Biochemist: The target is MazG nucleotide pyrophosphohydrolase from Pseudomonadota.

Target sequence: MNRTEYLLACLAEEAVEVAQRATKAMRFGCDEVQPGQELSNTQRIRQELSDLIAVAEMLEEAGVPVLPLDVDAVDRKKVKVLAFMEYSRKCGALS

Starting minibinder: GGGSKSSDEIIEEIRQLIAELEASDDPDESFELLMQILAKLDELEASGNISKETINELYQILLKVLQAKQKAAFAAQ

Folding the sequences together gives this model.
Amino acid sequence: MNRTEYLLACLAEEAVEVAQRATKAMRFGCDEVQPGQELSNTQRIRQELSDLIAVAEMLEEAGVPVLPLDVDAVDRKKVKVLAFMEYSRKCGALS
Amino acid sequence: GGGSKSSDEIIEEIRQLIAELEASDDPDESFELLMQILAKLDELEASGNISKETINELYQILLKVLQAKQKAAFAAQ
Repeated sequence: MNRTEYLLACLAEEAVEVAQRATKAMRFGCDEVQPGQELSNTQRIRQELSDLIAVAEMLEEAGVPVLPLDVDAVDRKKVKVLAFMEYSRKCGALS
Repeated sequence: GGGSKSSDEIIEEIRQLIAELEASDDPDESFELLMQILAKLDELEASGNISKETINELYQILLKVLQAKQKAAFAAQ
């Protein structure tokens, strides 16, 4: 495994950690702190997002141009998410 | 009528549909309007006749309207 492949693996690992913490926030609530832990699910998501960005910065520095973020793509994704929320509400799955 | 619409006419239609979306309180109507807006934005972008900046401005206008409607929907729960 070369350096780039190692950093891509780190990026994938951090993305999984973000997803895992998001599902716990869905099941137990954003403010919930699991027994034996110090951070809420929201705080842990913030931590995992920060770790993900750190790896993205290392990839950029290593010549893999994943940054800066495409701000127009971010806006388009927000529109798409809101559109699917409206559809979910129409279907009765979102209140 | 017949004939092709200019990009400027499509932009104005998008703006009008967004205004209708903003005024709508009916979830079914809102969803149909949103789908029409997105289809017209796709058509406009695919034409290649309109700057990326103009397309992005229309997306920003749409996003603000959708965010306001989402906030109002949560407040009503």

Structural biologist: Every structure and outcome here is computed, and none is measured.

Biochemist: What happens with alanine in place of the binder's Gln60?

Structural biologist: Gln60, on helix 3, grazes the target's Asp75. The swap ranks better and gives us the working design. Alanine keeps that faint contact, while binder Leu62 loses touch with target Val79. The contacts don't explain the gain, though alanine's preference for helices may contribute.

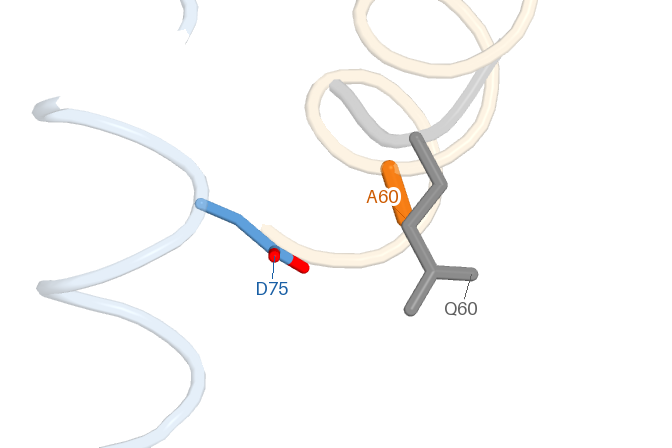
Alanine in place of Gln60 near target Asp75, with the old side chain gray, the new orange and target residues blue. Here and below, any dashes link polar atoms that lie close in one sampled model; the text counts only contacts that most of the models share.

Biochemist: And methionine in place of Gln67, with alanine in place of Gln70?

Structural biologist: These helix 3 glutamines brush the target, the first at Lys78 and Leu82, the second at Leu82 and Met85. The pair scores far below the working design and is dropped. No reliable complex emerges, and neither swap can be blamed alone.

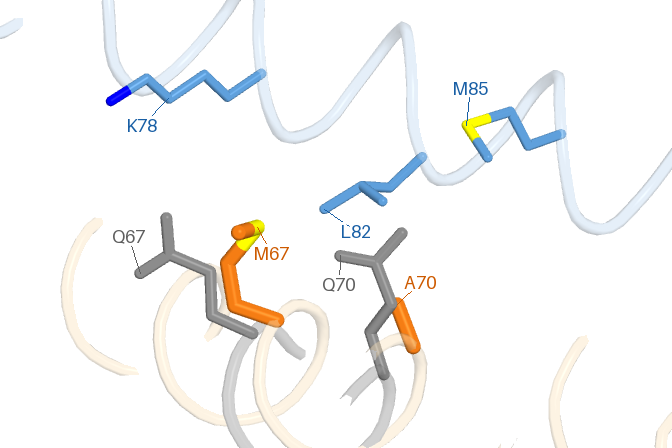
Methionine in place of Gln67 and alanine in place of Gln70, near target Lys78, Leu82 and Met85.

Biochemist: What about threonine in place of Ala73?

Structural biologist: Ala73, late in helix 3, has no steady partner on the target. The swap is predicted to be neutral, so alanine stays. Threonine finds no partner either, which probably explains it.

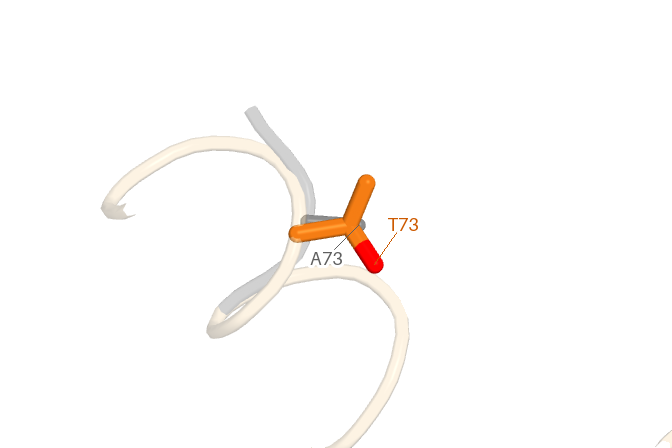
Threonine in place of Ala73.

Biochemist: How does valine in place of Ala60 fare?

Structural biologist: Ala60 only skims target Asp75. Valine ranks worse and is discarded. The binder's placement becomes uncertain; perhaps a beta-branched side chain suits this helix less than alanine does.

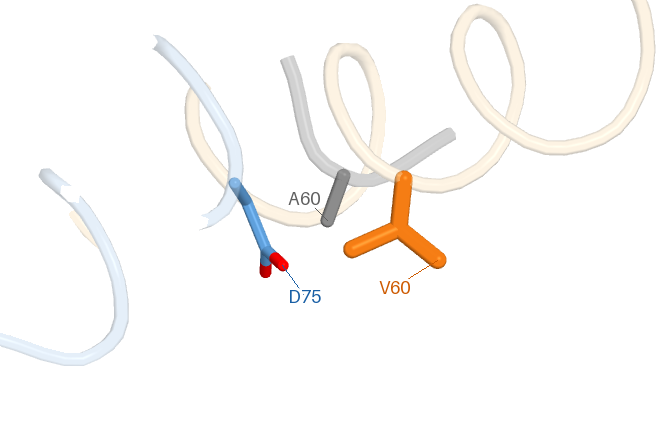
Valine in place of Ala60, near target Asp75.

Biochemist: Take valine in place of Glu45, plus valine in place of Leu63.

Structural biologist: Glu45, on helix 2, forms a salt bridge with target Arg76. Leu63, on helix 3, rests against target Asp75, Lys78 and Val79. Together the swaps are expected to hurt badly, and neither is kept. There is no dependable pose, and losing the charge, shortening the leucine or both could be responsible.

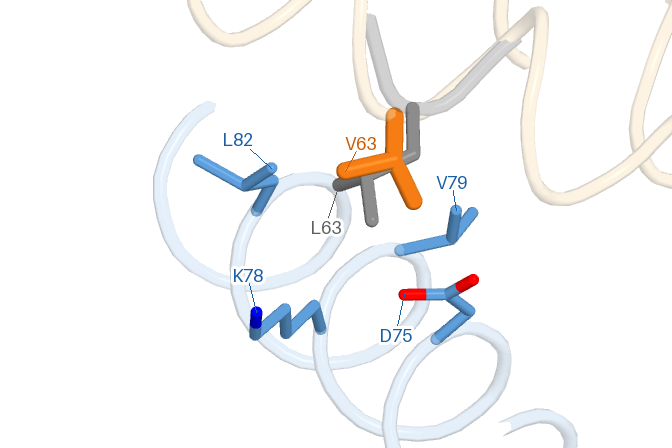
Valine in place of Leu63, near target Asp75, Lys78, Val79 and Leu82.

Biochemist: What does methionine in place of Gln70 do?

Structural biologist: Gln70 lightly touches target Leu82 and Met85. Methionine is inferior by the score, so glutamine remains. With the complex uncertain, I can only suggest that this spot prefers a polar side chain.

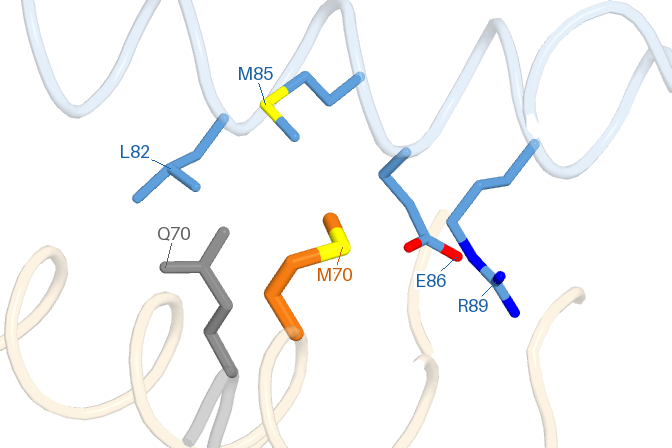
Methionine in place of Gln70, near target Leu82, Met85, Glu86 and Arg89.

Biochemist: And glycine in place of Leu66?

Structural biologist: Leu66, on helix 3, lies against target Val79 and Leu82. Glycine is predicted to be deleterious and is rejected. No convincing pose results, plausibly because glycine removes hydrophobic contact and loosens the helix.

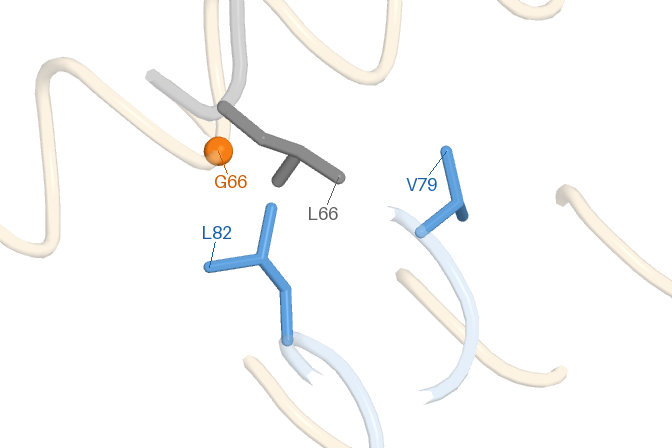
Glycine in place of Leu66, near target Val79 and Leu82.

Biochemist: The next trial has leucine in place of Ile10 and arginine in place of Pro27.

Structural biologist: Neither Ile10, on helix 1, nor Pro27, on helix 2, steadily contacts the target. The pair scores above the working design, and both carry forward. Leu10 stays off the interface, but Arg27 leans on target Glu86 and forms a salt bridge with it, despite the target's positive Arg89 nearby. Binder Leu62 also regains target Val79. The bridge is a likely contributor, though the trial doesn't isolate it.

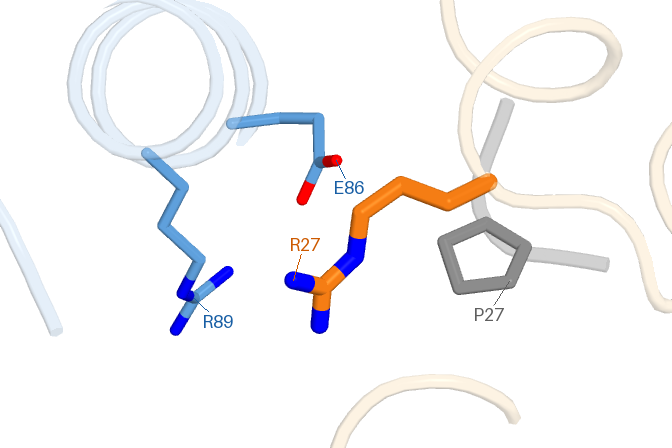
Arginine in place of Pro27, near target Glu86 and Arg89.

Biochemist: What about valine in place of Phe31?

Structural biologist: This helix 2 ring sits against target Glu86, Tyr87 and Lys90. The swap ranks worse and is set aside. Valine touches the same residues, and binder Met35 and Tyr59 pick up target Ala83 and Lys80, respectively. However, the salt bridges from binder Arg27 and Asp28 to target Glu86 and Lys90 disappear, which may outweigh those gains.

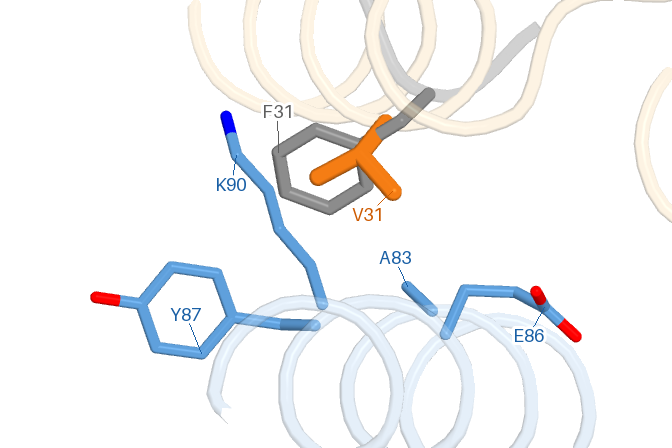
Valine in place of Phe31, near target Ala83, Glu86, Tyr87 and Lys90.

Biochemist: And tyrosine in place of Arg27, with arginine in place of Tyr59?

Structural biologist: Arg27 pairs with target Glu86, while Tyr59, on helix 3, covers target Arg76 and Val79. This variant is far inferior by the score and goes no further. It can't be placed reliably. The missing bridge or a new positive charge facing target Arg76 might be the cause.

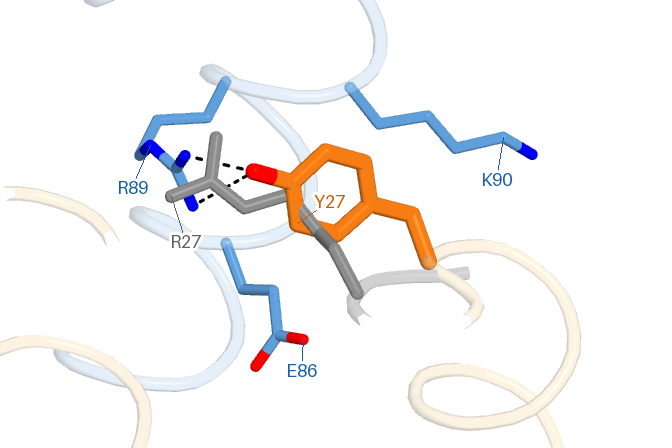
Tyrosine in place of Arg27, near target Glu86, Arg89 and Lys90.

Biochemist: How about lysine in place of Leu63?

Structural biologist: Leu63 nestles among target Asp75, Lys78 and Val79. Lysine ranks far worse, so leucine stays. No trustworthy pose remains, but a charge probably fits poorly against the target's nonpolar Val79 and positive Lys78.

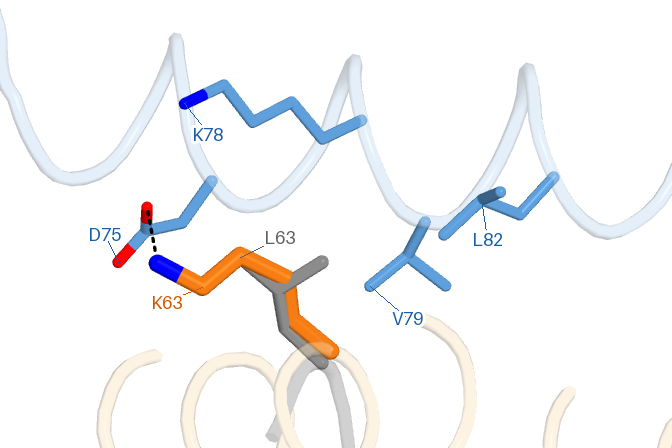
Lysine in place of Leu63, near target Asp75, Lys78, Val79 and Leu82.

Biochemist: Now take valine in place of Phe31, isoleucine in place of Leu34 and phenylalanine in place of Met35.

Structural biologist: Along helix 2, Phe31 meets target Glu86, Tyr87 and Lys90, while Leu34 contacts target Ala83 and Met35 just reaches it. The combination is predicted to be beneficial and becomes the working design. Val31 keeps the same partners, Ile34 adds target Glu86, and Phe35 spreads over target Ala83, Phe84 and Tyr87. Binder Arg27 stops leaning on target Glu86 but retains its salt bridge. Since Val31 alone ranks worse, its neighbours seem to compensate, perhaps through the new aromatic contacts.

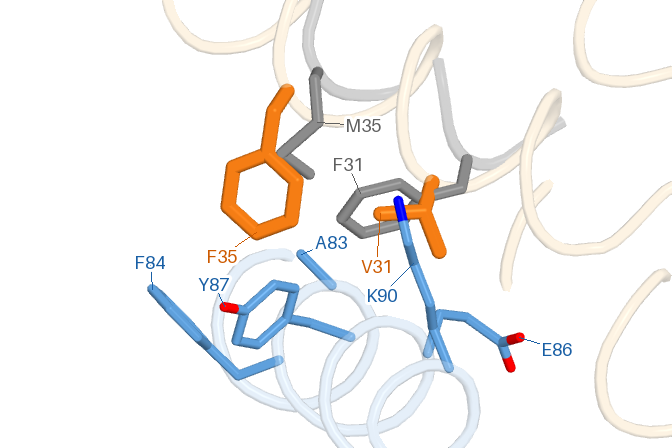
Valine in place of Phe31 and phenylalanine in place of Met35, near target Ala83, Phe84, Glu86, Tyr87 and Lys90.

Biochemist: What comes of isoleucine in place of Gln70?

Structural biologist: Gln70 now rests on target Leu82. Isoleucine scores below it and isn't adopted. It touches more of the target, at Leu82, Met85 and Glu86, but covering that charged glutamate with a nonpolar group may be costly.

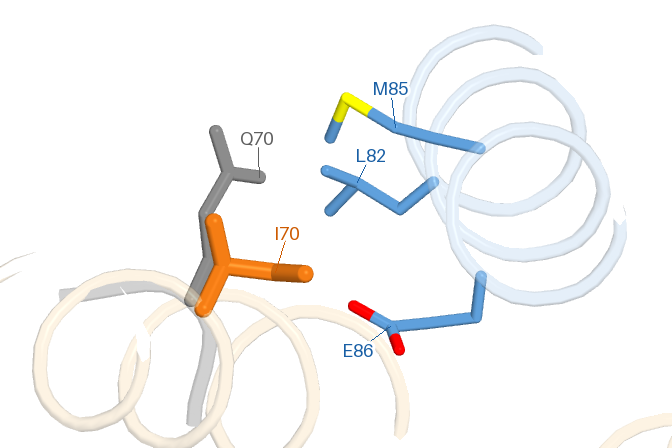
Isoleucine in place of Gln70, near target Leu82, Met85 and Glu86.

Biochemist: And threonine in place of Leu38?

Structural biologist: Leu38, on helix 2, makes glancing contact with target Val79 and Ala83. The swap is expected to hurt, so leucine is retained. Threonine grazes only Val79, and binder Phe35 loses target Ala83, although binder Gln77 gains a hydrogen bond to the backbone of target Ser95. Leucine may support the hydrophobic patch around it.

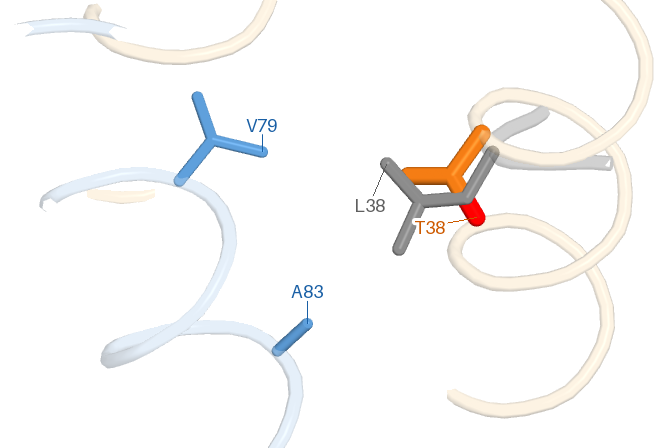
Threonine in place of Leu38, near target Val79 and Ala83.

Biochemist: What about leucine in place of Tyr59, with tyrosine in place of Leu66?

Structural biologist: Tyr59 contacts target Arg76 and Val79, and Leu66 contacts target Val79 and Leu82. The pair scores far below the working design, which stands. The binder finds no settled position. Side-chain shape may matter around target Val79, but the two effects can't be separated.

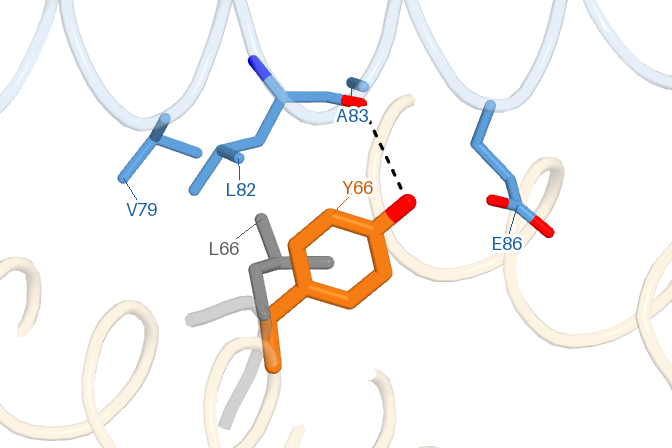
Tyrosine in place of Leu66, near target Val79, Leu82, Ala83 and Glu86.

Biochemist: And aspartate in place of Gln70?

Structural biologist: Gln70 still lies against target Leu82. Aspartate is superior by the score and joins the working design. It keeps that contact and forms a salt bridge with target Arg89, despite the target's negative Glu86 nearby. Binder Ala73 now meets Arg89 too, and binder Gln77 contacts target Ser95, hydrogen-bonding to its backbone. The charge pairing, unavailable to methionine or isoleucine, plausibly explains the gain.

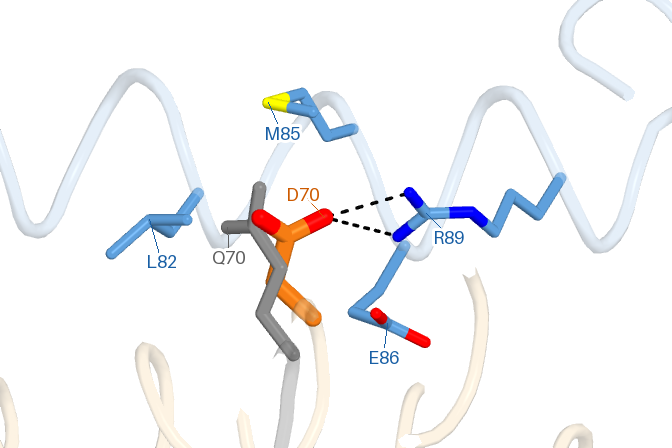
Aspartate in place of Gln70, near target Leu82, Met85, Glu86 and Arg89.

Biochemist: How do glutamine in place of Glu9 and aspartate in place of Glu13 fare?

Structural biologist: Both helix 1 glutamates lack lasting target contacts. The trial ranks about the same, and neither swap is kept. The new residues also stay clear of the target, probably why little changes, although binder Gln77 sits less snugly against target Ser95.

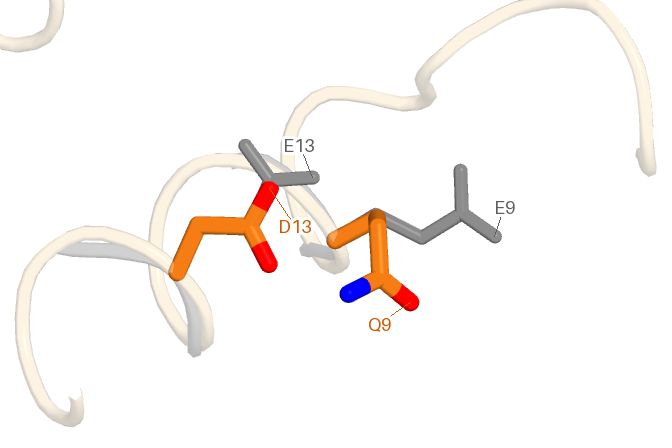
Glutamine in place of Glu9 and aspartate in place of Glu13.

Biochemist: What about proline in place of Gly2?

Structural biologist: Gly2 lies in a loop with no stable hold on the target. Proline is predicted to be neutral, so glycine stays. Proline doesn't engage the target either, which likely accounts for the tie.

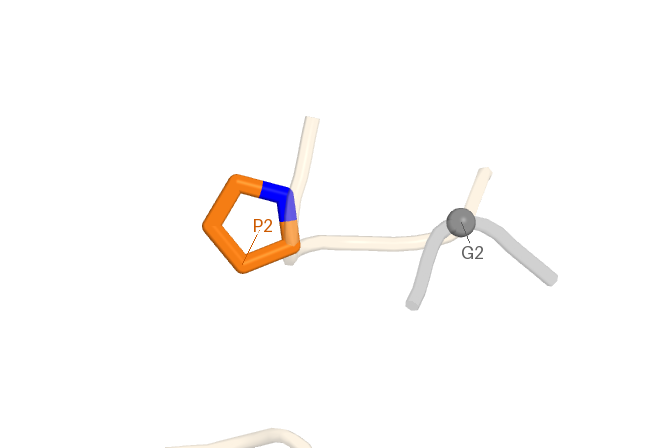
Proline in place of Gly2, with the old binder laid onto the new pose.

Biochemist: Which design is best overall?

Structural biologist: The working design carrying Leu10, Arg27, Val31, Ile34, Phe35, Ala60 and Asp70. It ranks far better than the start, and its interface is predicted with confidence.

Final sequence: GGGSKSSDELIEEIRQLIAELEASDDRDESVELIFQILAKLDELEASGNISKETINELYAILLKVLQAKDKAAFAAQ

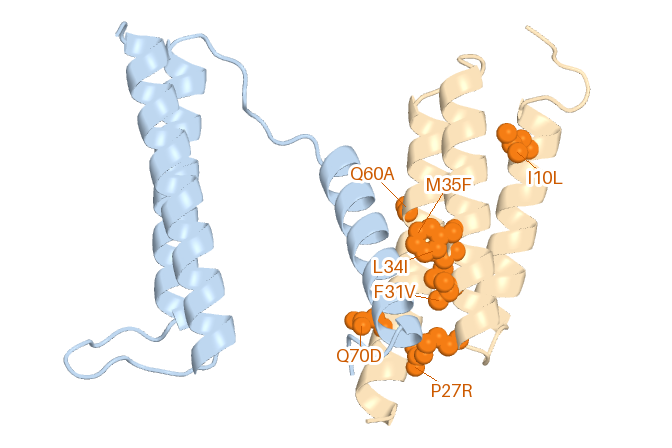
The final complex, with the target pale blue, the binder pale orange and side chains that differ from the start as orange spheres.

Biochemist: So what does this target want from a binder?

Structural biologist: The predictions favor a hydrophobic centre bordered by matching charges. On binder helix 3, Tyr59 and the leucines at 62, 63 and 66 gather around target Val79. On helix 2, nonpolar Val31, Ile34 and Leu38 and aromatic Phe35 cover the target helix from Lys80 to Lys90, with Val31 favored only alongside its neighbouring swaps.

Around that centre, binder Arg27 pairs with target Glu86, and the binder's acidic Asp28, Glu45 and Asp70 pair with target Lys90, Arg76 and Arg89, respectively. The binder's polar Asn56 hydrogen-bonds to target Asp72 and Arg76, and its Gln77 to target Ser95. Alanine suits binder position 60.

In the binder, the predictions argue against lysine at 63, glycine at 66, threonine at 38, valine at 60 and large nonpolar side chains at 70, even when they add contacts.